A proline sits on an exposed strand of the target, with a lysine on one side and, a little further along, a pair of acidic residues. That strand was the middle of the site chosen for a nanobody on a bacterial bacteriocin-protection protein of the YdeI/OmpD-associated family. Every structure and outcome here was computed by a prediction model, so real binding may differ.

The target: MSVKEIESFYPSNRQQWREWLQENHAKKQSIWLIHYKIKSSMPTISWSEAVDEALCFGWIDSKAKPIDEEKYMQFFSKRRAISTWSKVNKEKVQKLIDGGTMTKAGLESIEIAKQNGSWTILDEVEALIIPNDLEAV

The starting nanobody: QVQLVESGGGLVQPGGRLRLSCAASGFIFSDYWMQWYRQSPGTERELVAAISEDGDDTDYGDSVKGRFTISRDNAKTTVYLEMNSLKPEDTATYYCSAFRPDPDYWGRGTQVTVSS

Residues are numbered sequentially along each chain, without an antibody numbering scheme, and every swap was made in the binder. At the start, the binder's Trp33 and Phe99 lay against the target's Pro66. Its CDR3 loop reached the target's Lys37, Ile38, Trp47 and Tyr72, while framework Tyr37 and Arg45 met the acidic end of the strand.

The first mutant had asparagine in place of Asp59 and leucine in place of Phe99, and took a large predicted loss. Asp59, in CDR2, had touched the target's Met1, while Phe99, in CDR3, had rested against target Lys37, Pro66 and Tyr72. With a charge and an aromatic ring both gone, no reliable complex emerged, and either swap could have been responsible.

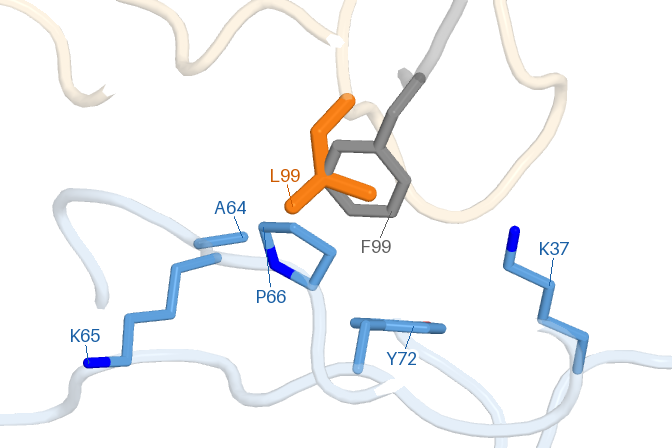
Leucine in place of Phe99 near target Lys37, Pro66 and Tyr72, with the old side chain gray, the new one orange and target residues blue. Dashes in these pictures mark polar contacts in a single prediction; the description keeps to bonds found in a majority of the models.

With valine in place of Ala50, proline in place of Asp102 and glutamate in place of Asp104, predicted affinity fell. Val50 reached the target's Pro66 better than alanine had, and Glu104 kept the salt bridge to target Lys37. Pro102, however, lost the aspartate's contacts with target Lys37 and Ile38, including a hydrogen bond to the Ile38 backbone. The whole binder shifted, and Tyr37 lost its bond to the backbone of target Glu69.

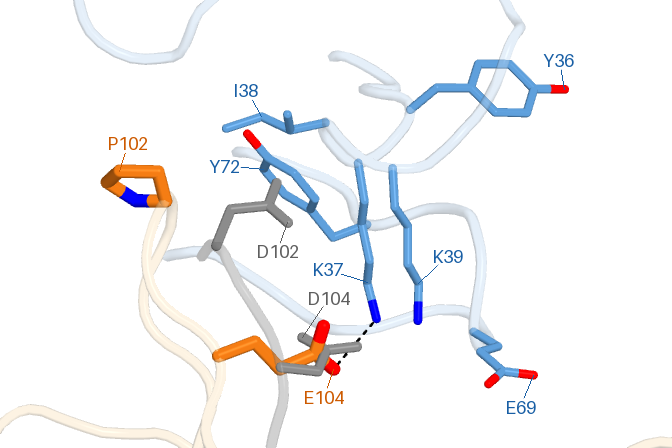
Proline in place of Asp102 and glutamate in place of Asp104, with target Lys37, Ile38 and Lys39.

Glutamate in place of Trp33, together with methionine in place of Asp102, brought a steep predicted loss. Trp33, in CDR1, had covered the target's Lys65 and Pro66 and hydrogen-bonded to the Ala64 backbone. A small charged side chain probably replaced that broad ring poorly, but Asp102 was gone too, and the binder could not be placed with confidence.

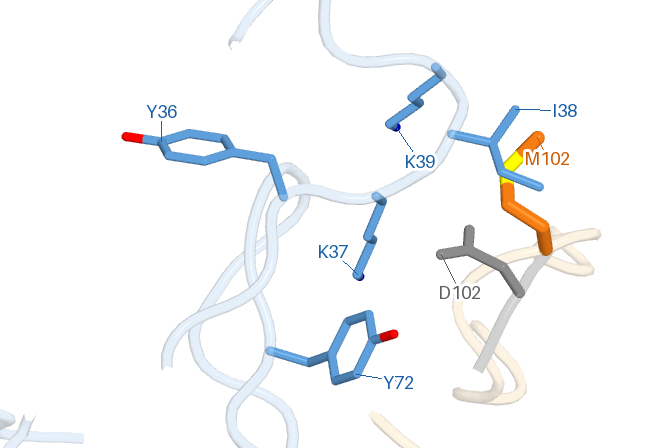
Methionine in place of Asp102, laid onto the earlier pose near target Lys37, Ile38 and Tyr72.

The next mutant had glycine in place of Asp57 and serine in place of both Asp102 and Asp104. Predicted affinity dropped. The salt bridges from Asp57 to target Lys65 and from Asp104 to target Lys37 disappeared. Gly57 only grazed the target's Met1, and neither serine found a lasting partner. Removing so much negative charge opposite lysines was the likely cost.

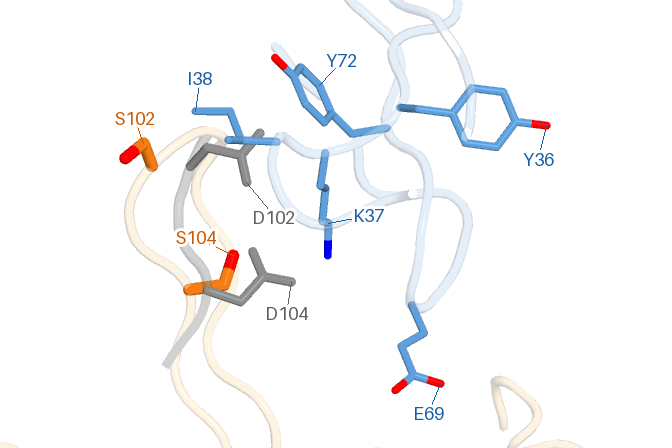
Serine in place of Asp102 and Asp104, with target Lys37, Ile38 and Tyr72.

Methionine in place of Trp33, leucine in place of Phe99 and methionine in place of Pro101 sent predicted affinity sharply down. The original rings had together covered the target's strand, and Pro101 had touched target Trp47, Ala64 and Tyr72. The replacements were hydrophobic but more flexible, and gave no dependable pose, which suggested that greasiness alone was not enough.

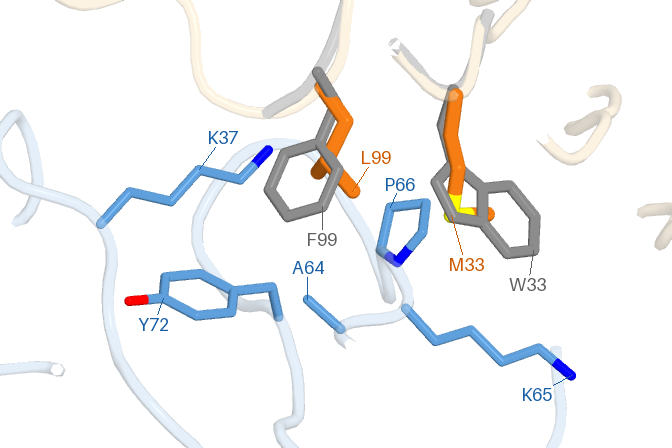
Leucine in place of Phe99 and methionine in place of Trp33, laid onto the earlier pose near target Lys65, Pro66 and Tyr72.

Tryptophan in place of Phe99 left predicted affinity about level. The larger ring kept the target's Pro66 and Tyr72 and added Ala64 and Lys65, but let go of Lys37. Elsewhere, the binder's Tyr37 and Asp102 lost hydrogen bonds to the target backbone. The gains and losses seemed to cancel, and the starting design remained the running best.

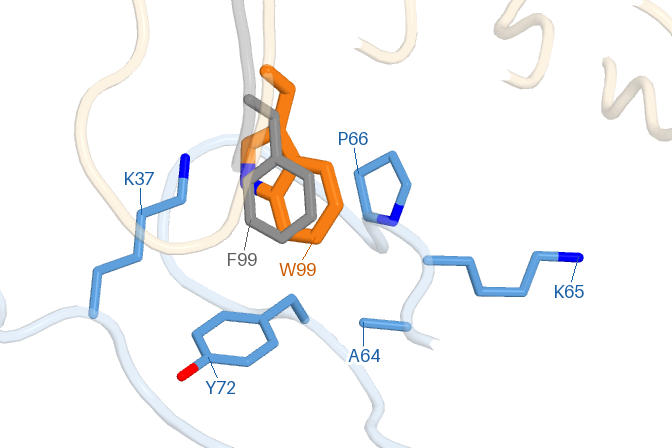
Tryptophan in place of Phe99, with target Ala64, Lys65, Pro66 and Tyr72.

Leucine in place of Asp57, glutamate in place of Asp59 and isoleucine in place of Pro101 produced a predicted loss. Glu59 made a new salt bridge to the target's Lys4, but Leu57 gave up the one to Lys65. Ile101 touched only Trp47 on the target, where proline had also reached Ala64 and Tyr72, and the binder's Trp33 lost its hydrogen bond.

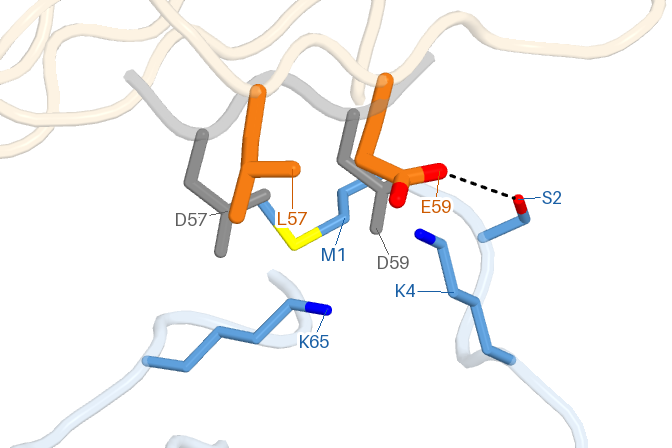
Glutamate in place of Asp59 and leucine in place of Asp57, with target Met1, Lys4 and Lys65.

Tyrosine in place of Asp59, on its own, caused a heavy predicted loss. No convincing complex remained, which the aspartate's modest contact with target Met1 did not explain. Its charge may have mattered near the target's Lys4 and Lys65, since the glutamate mutant had at least held a pose.

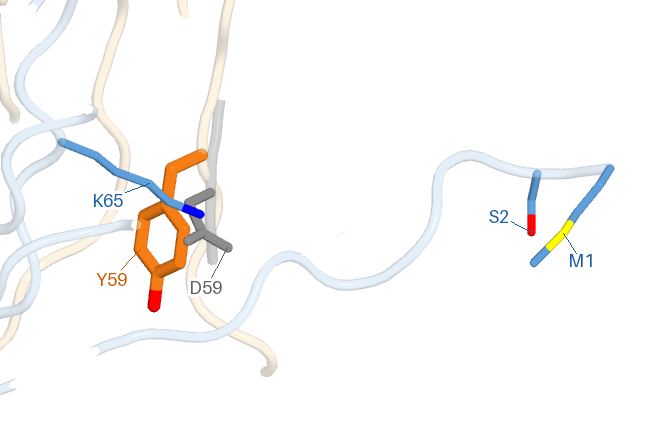
Tyrosine in place of Asp59, with target Met1, Ser2 and Lys65.

Predicted affinity fell a long way with valine in place of Asp59, tryptophan in place of Phe99 and glycine in place of Asp104. The binder had no settled position. Trp99 had been tolerated alone, so suspicion fell on the missing acids, one beside the target's Met1 and the other formerly paired with its Lys37.

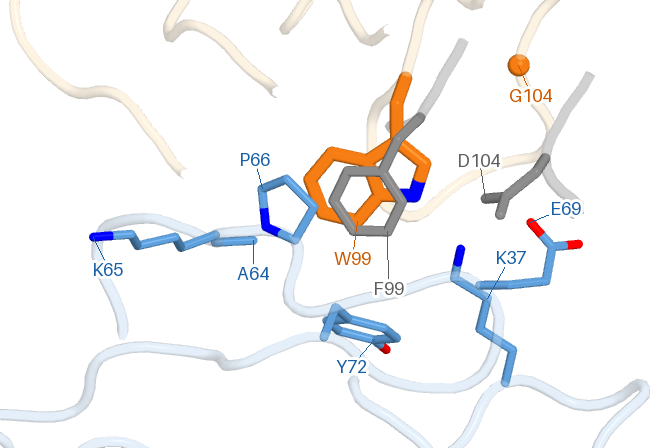
Tryptophan in place of Phe99 and glycine in place of Asp104, with target Lys37, Pro66 and Tyr72.

Phenylalanine in place of Trp33 and tyrosine in place of Phe99 led to a large predicted loss. Both positions stayed aromatic, yet no trustworthy pose was found. Phenylalanine lacks the ring NH that could bond to the target's Ala64 backbone and offers less surface to Lys65 and Pro66, though its effect could not be separated from the tyrosine's.

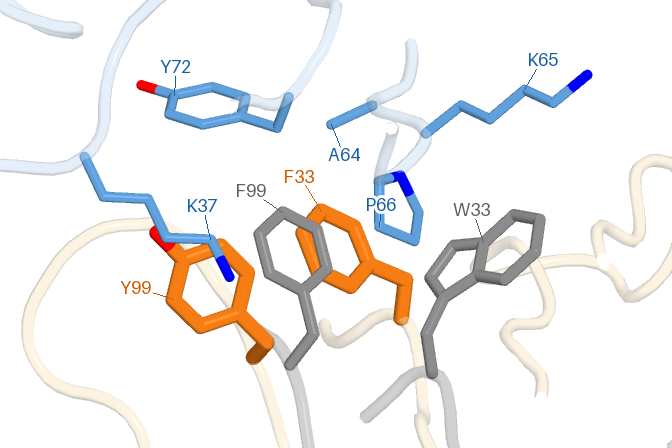
Tyrosine in place of Phe99 and phenylalanine in place of Trp33, with target Ala64, Pro66 and Tyr72.

With tryptophan in place of Ala50, predicted affinity rose. The CDR2 alanine had hardly reached the target's Pro66, whereas the big ring lay against both Lys65 and Pro66. The binder's Trp33 gained packing on target Ala64 and Tyr72, and framework Leu47 met the proline. Filling this space apparently outweighed the loss of backbone hydrogen bonds from Trp33 and Tyr37 and of the Asp57 salt bridge. This mutant became the running best.

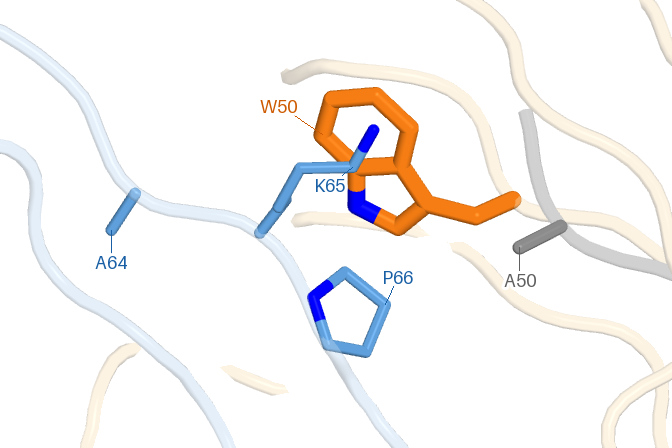
Tryptophan in place of Ala50, with target Ala64, Lys65 and Pro66.

On that background, isoleucine in place of Pro103 and glutamate in place of Asp104 gave a predicted gain. Neither residue at 103 made steady contact with the target. Asp104 had been bridging target Lys37 and Lys39, while Glu104 paired with and leaned on Lys37 alone. These contacts did not explain the improvement, though removing a proline may have let CDR3 settle differently. Both swaps were carried forward.

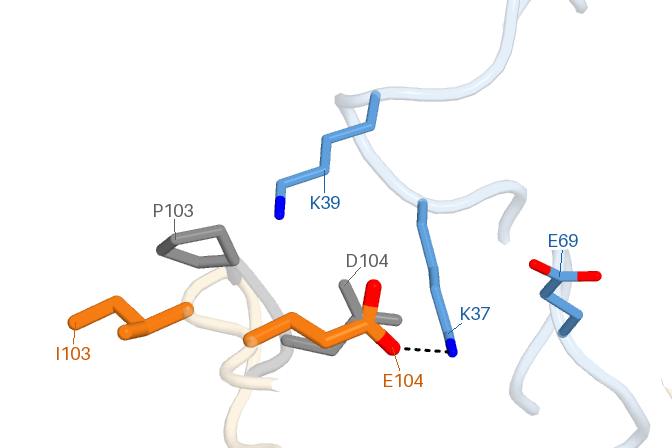
Glutamate in place of Asp104 and isoleucine in place of Pro103, with target Lys37, Lys39 and Glu69.

Then came tyrosine in place of Trp50, tyrosine in place of Phe99 and alanine in place of Pro101, and predicted affinity climbed. Tyr50 kept the packing on target Lys65 and Pro66 and added a hydrogen bond to the Ala64 backbone. Tyr99 added the target's Trp47 to its Lys37 and Tyr72 contacts. Ala101 kept Trp47 but released Tyr72, and the binder's Asp102 moved its backbone bond from target Ile38 to Trp47. All three swaps entered the running best, with the credit undivided.

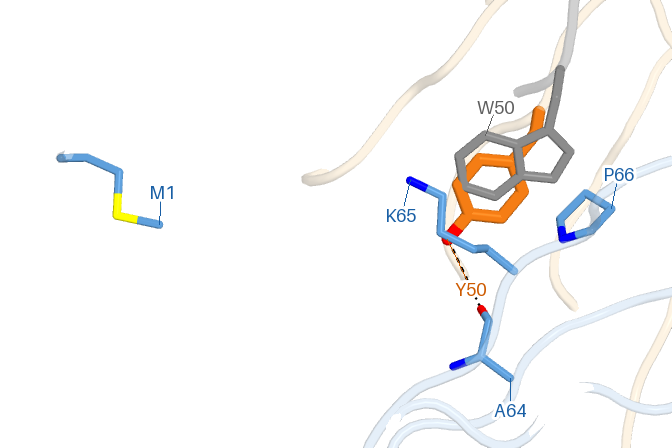
Tyrosine in place of Trp50, with target Ala64, Lys65 and Pro66.

A predicted loss followed from tyrosine in place of Phe27, phenylalanine in place of Tyr99 and isoleucine in place of Ala101. Position 27, in CDR1, stayed clear of the target. Ile101 still touched the target's Trp47, but Phe99 did not, and Asp102 lost both its packing and its hydrogen bond there. A looser hold on that tryptophan was the probable cause.

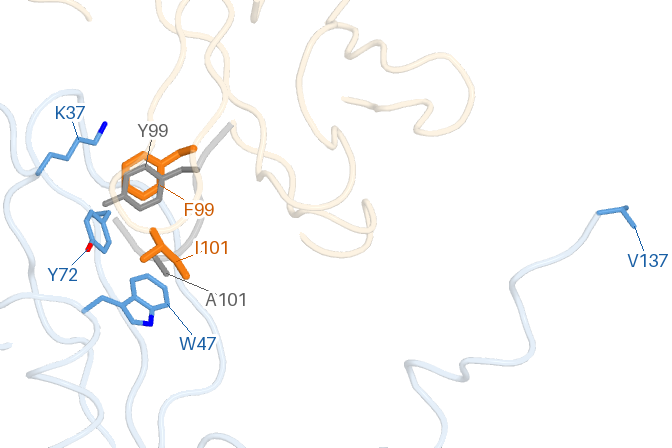
Phenylalanine in place of Tyr99 and isoleucine in place of Ala101, with target Lys37, Trp47 and Tyr72.

Methionine in place of Arg100, valine in place of Ala101 and methionine in place of Glu104 cut predicted affinity drastically, leaving no reliable pose. Arg100 had only brushed the target's Asp133, but Glu104 had by now formed salt bridges with both target Lys37 and Lys39. Losing those, or crowding target Trp47 with a branched valine, could each have contributed.

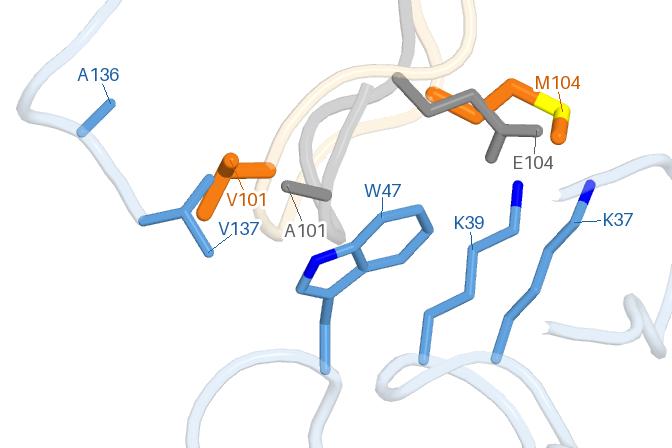
Valine in place of Ala101 and methionine in place of Glu104, laid onto the earlier pose near target Lys37, Lys39 and Trp47.

Proline in place of Ala101, a return to the original residue, lowered predicted affinity. Proline itself touched more of the target, adding Tyr72 to Trp47. Its neighbor Asp102, however, lost its packing on Trp47 and its hydrogen bonds to the Trp47 backbone and Tyr72. Alanine's value therefore seemed to lie in letting the next residue reach its partners.

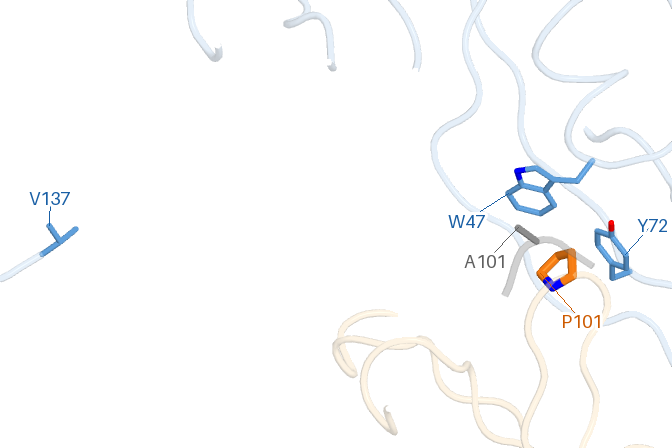
Proline in place of Ala101, with target Trp47, Tyr72 and Val137.

Glycine in place of Asp102 resulted in a large predicted loss. The aspartate had nestled against the target's Ile38 and Trp47 while bonding to the Trp47 backbone and Tyr72. Glycine kept none of this, and a new contact between the binder's Gln35 and target Pro66 did not compensate. The lone swap pointed to Asp102 as a polar anchor.

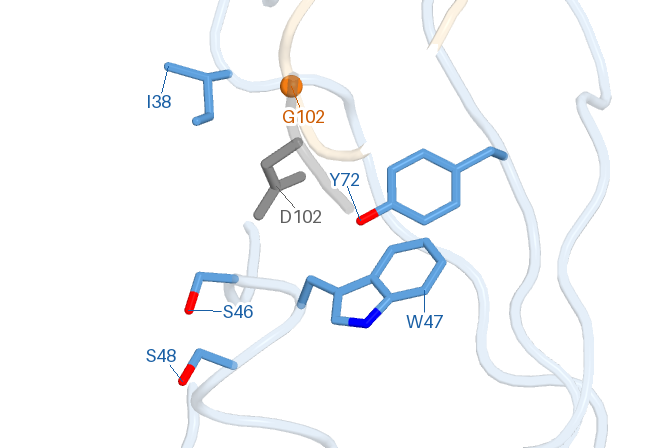
Glycine in place of Asp102, with target Ile38, Trp47 and Tyr72.

With threonine in place of Ile28 and proline in place of Ala101, predicted affinity declined. The smaller, more polar Thr28 lost CDR1's contact with the target's Pro131. Pro101 again added target Tyr72 while Asp102 lost its hold on Trp47 and Tyr72. Since proline had been costly alone, the threonine's share was unclear.

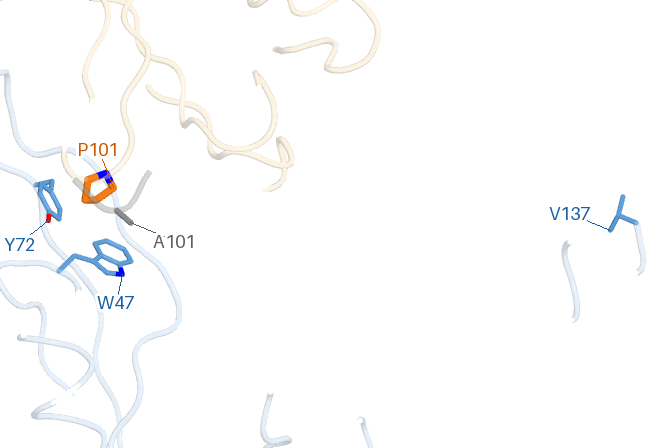
Proline in place of Ala101, shown with target Trp47, Tyr72 and Val137.

The best design overall was the thirteenth mutant, a large predicted gain over the start with a confidently modelled interface. It differed from the starting nanobody by Tyr50, Tyr99, Ala101, Ile103 and Glu104.

Its sequence: QVQLVESGGGLVQPGGRLRLSCAASGFIFSDYWMQWYRQSPGTERELVAYISEDGDDTDYGDSVKGRFTISRDNAKTTVYLEMNSLKPEDTATYYCSAYRADIEYWGRGTQVTVSS

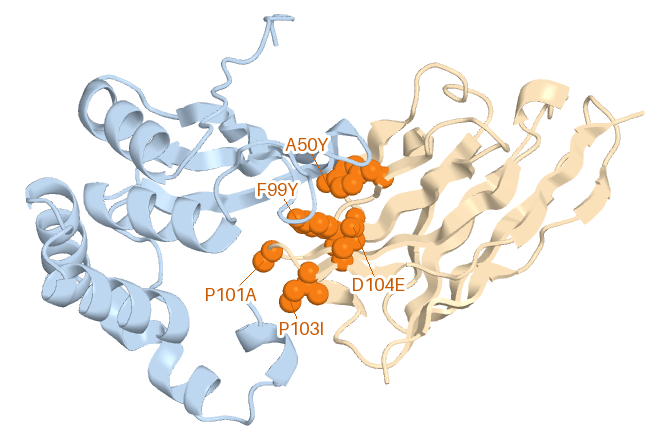
The final complex, with the target pale blue, the binder pale orange and the side chains that differ from the start as orange spheres.

The predictions favored aromatic cover for the target's strand from Ala64 to Pro66. Trp33 and a large ring at binder position 50 supplied it, with Tyr50 also bonding to the backbone, while framework Tyr37 and Arg45 held the target's Asp68 and Glu69. Around the target's Trp47 and Tyr72, the favored arrangement was Tyr99, a small alanine at 101 and an aspartate at 102 free to make its hydrogen bonds. The target's lysines were best met by acids, with Asp57 and Asp59 facing Lys65 and Glu104 facing Lys37 and Lys39.

The predictions went against removing those acids, particularly at 59 and 102, and against proline at 101 once Asp102 could reach the target's Trp47. Replacing Trp33, putting leucine at 99 or adding bulk at 101 also looked unpromising, although those swaps were only ever tried alongside others.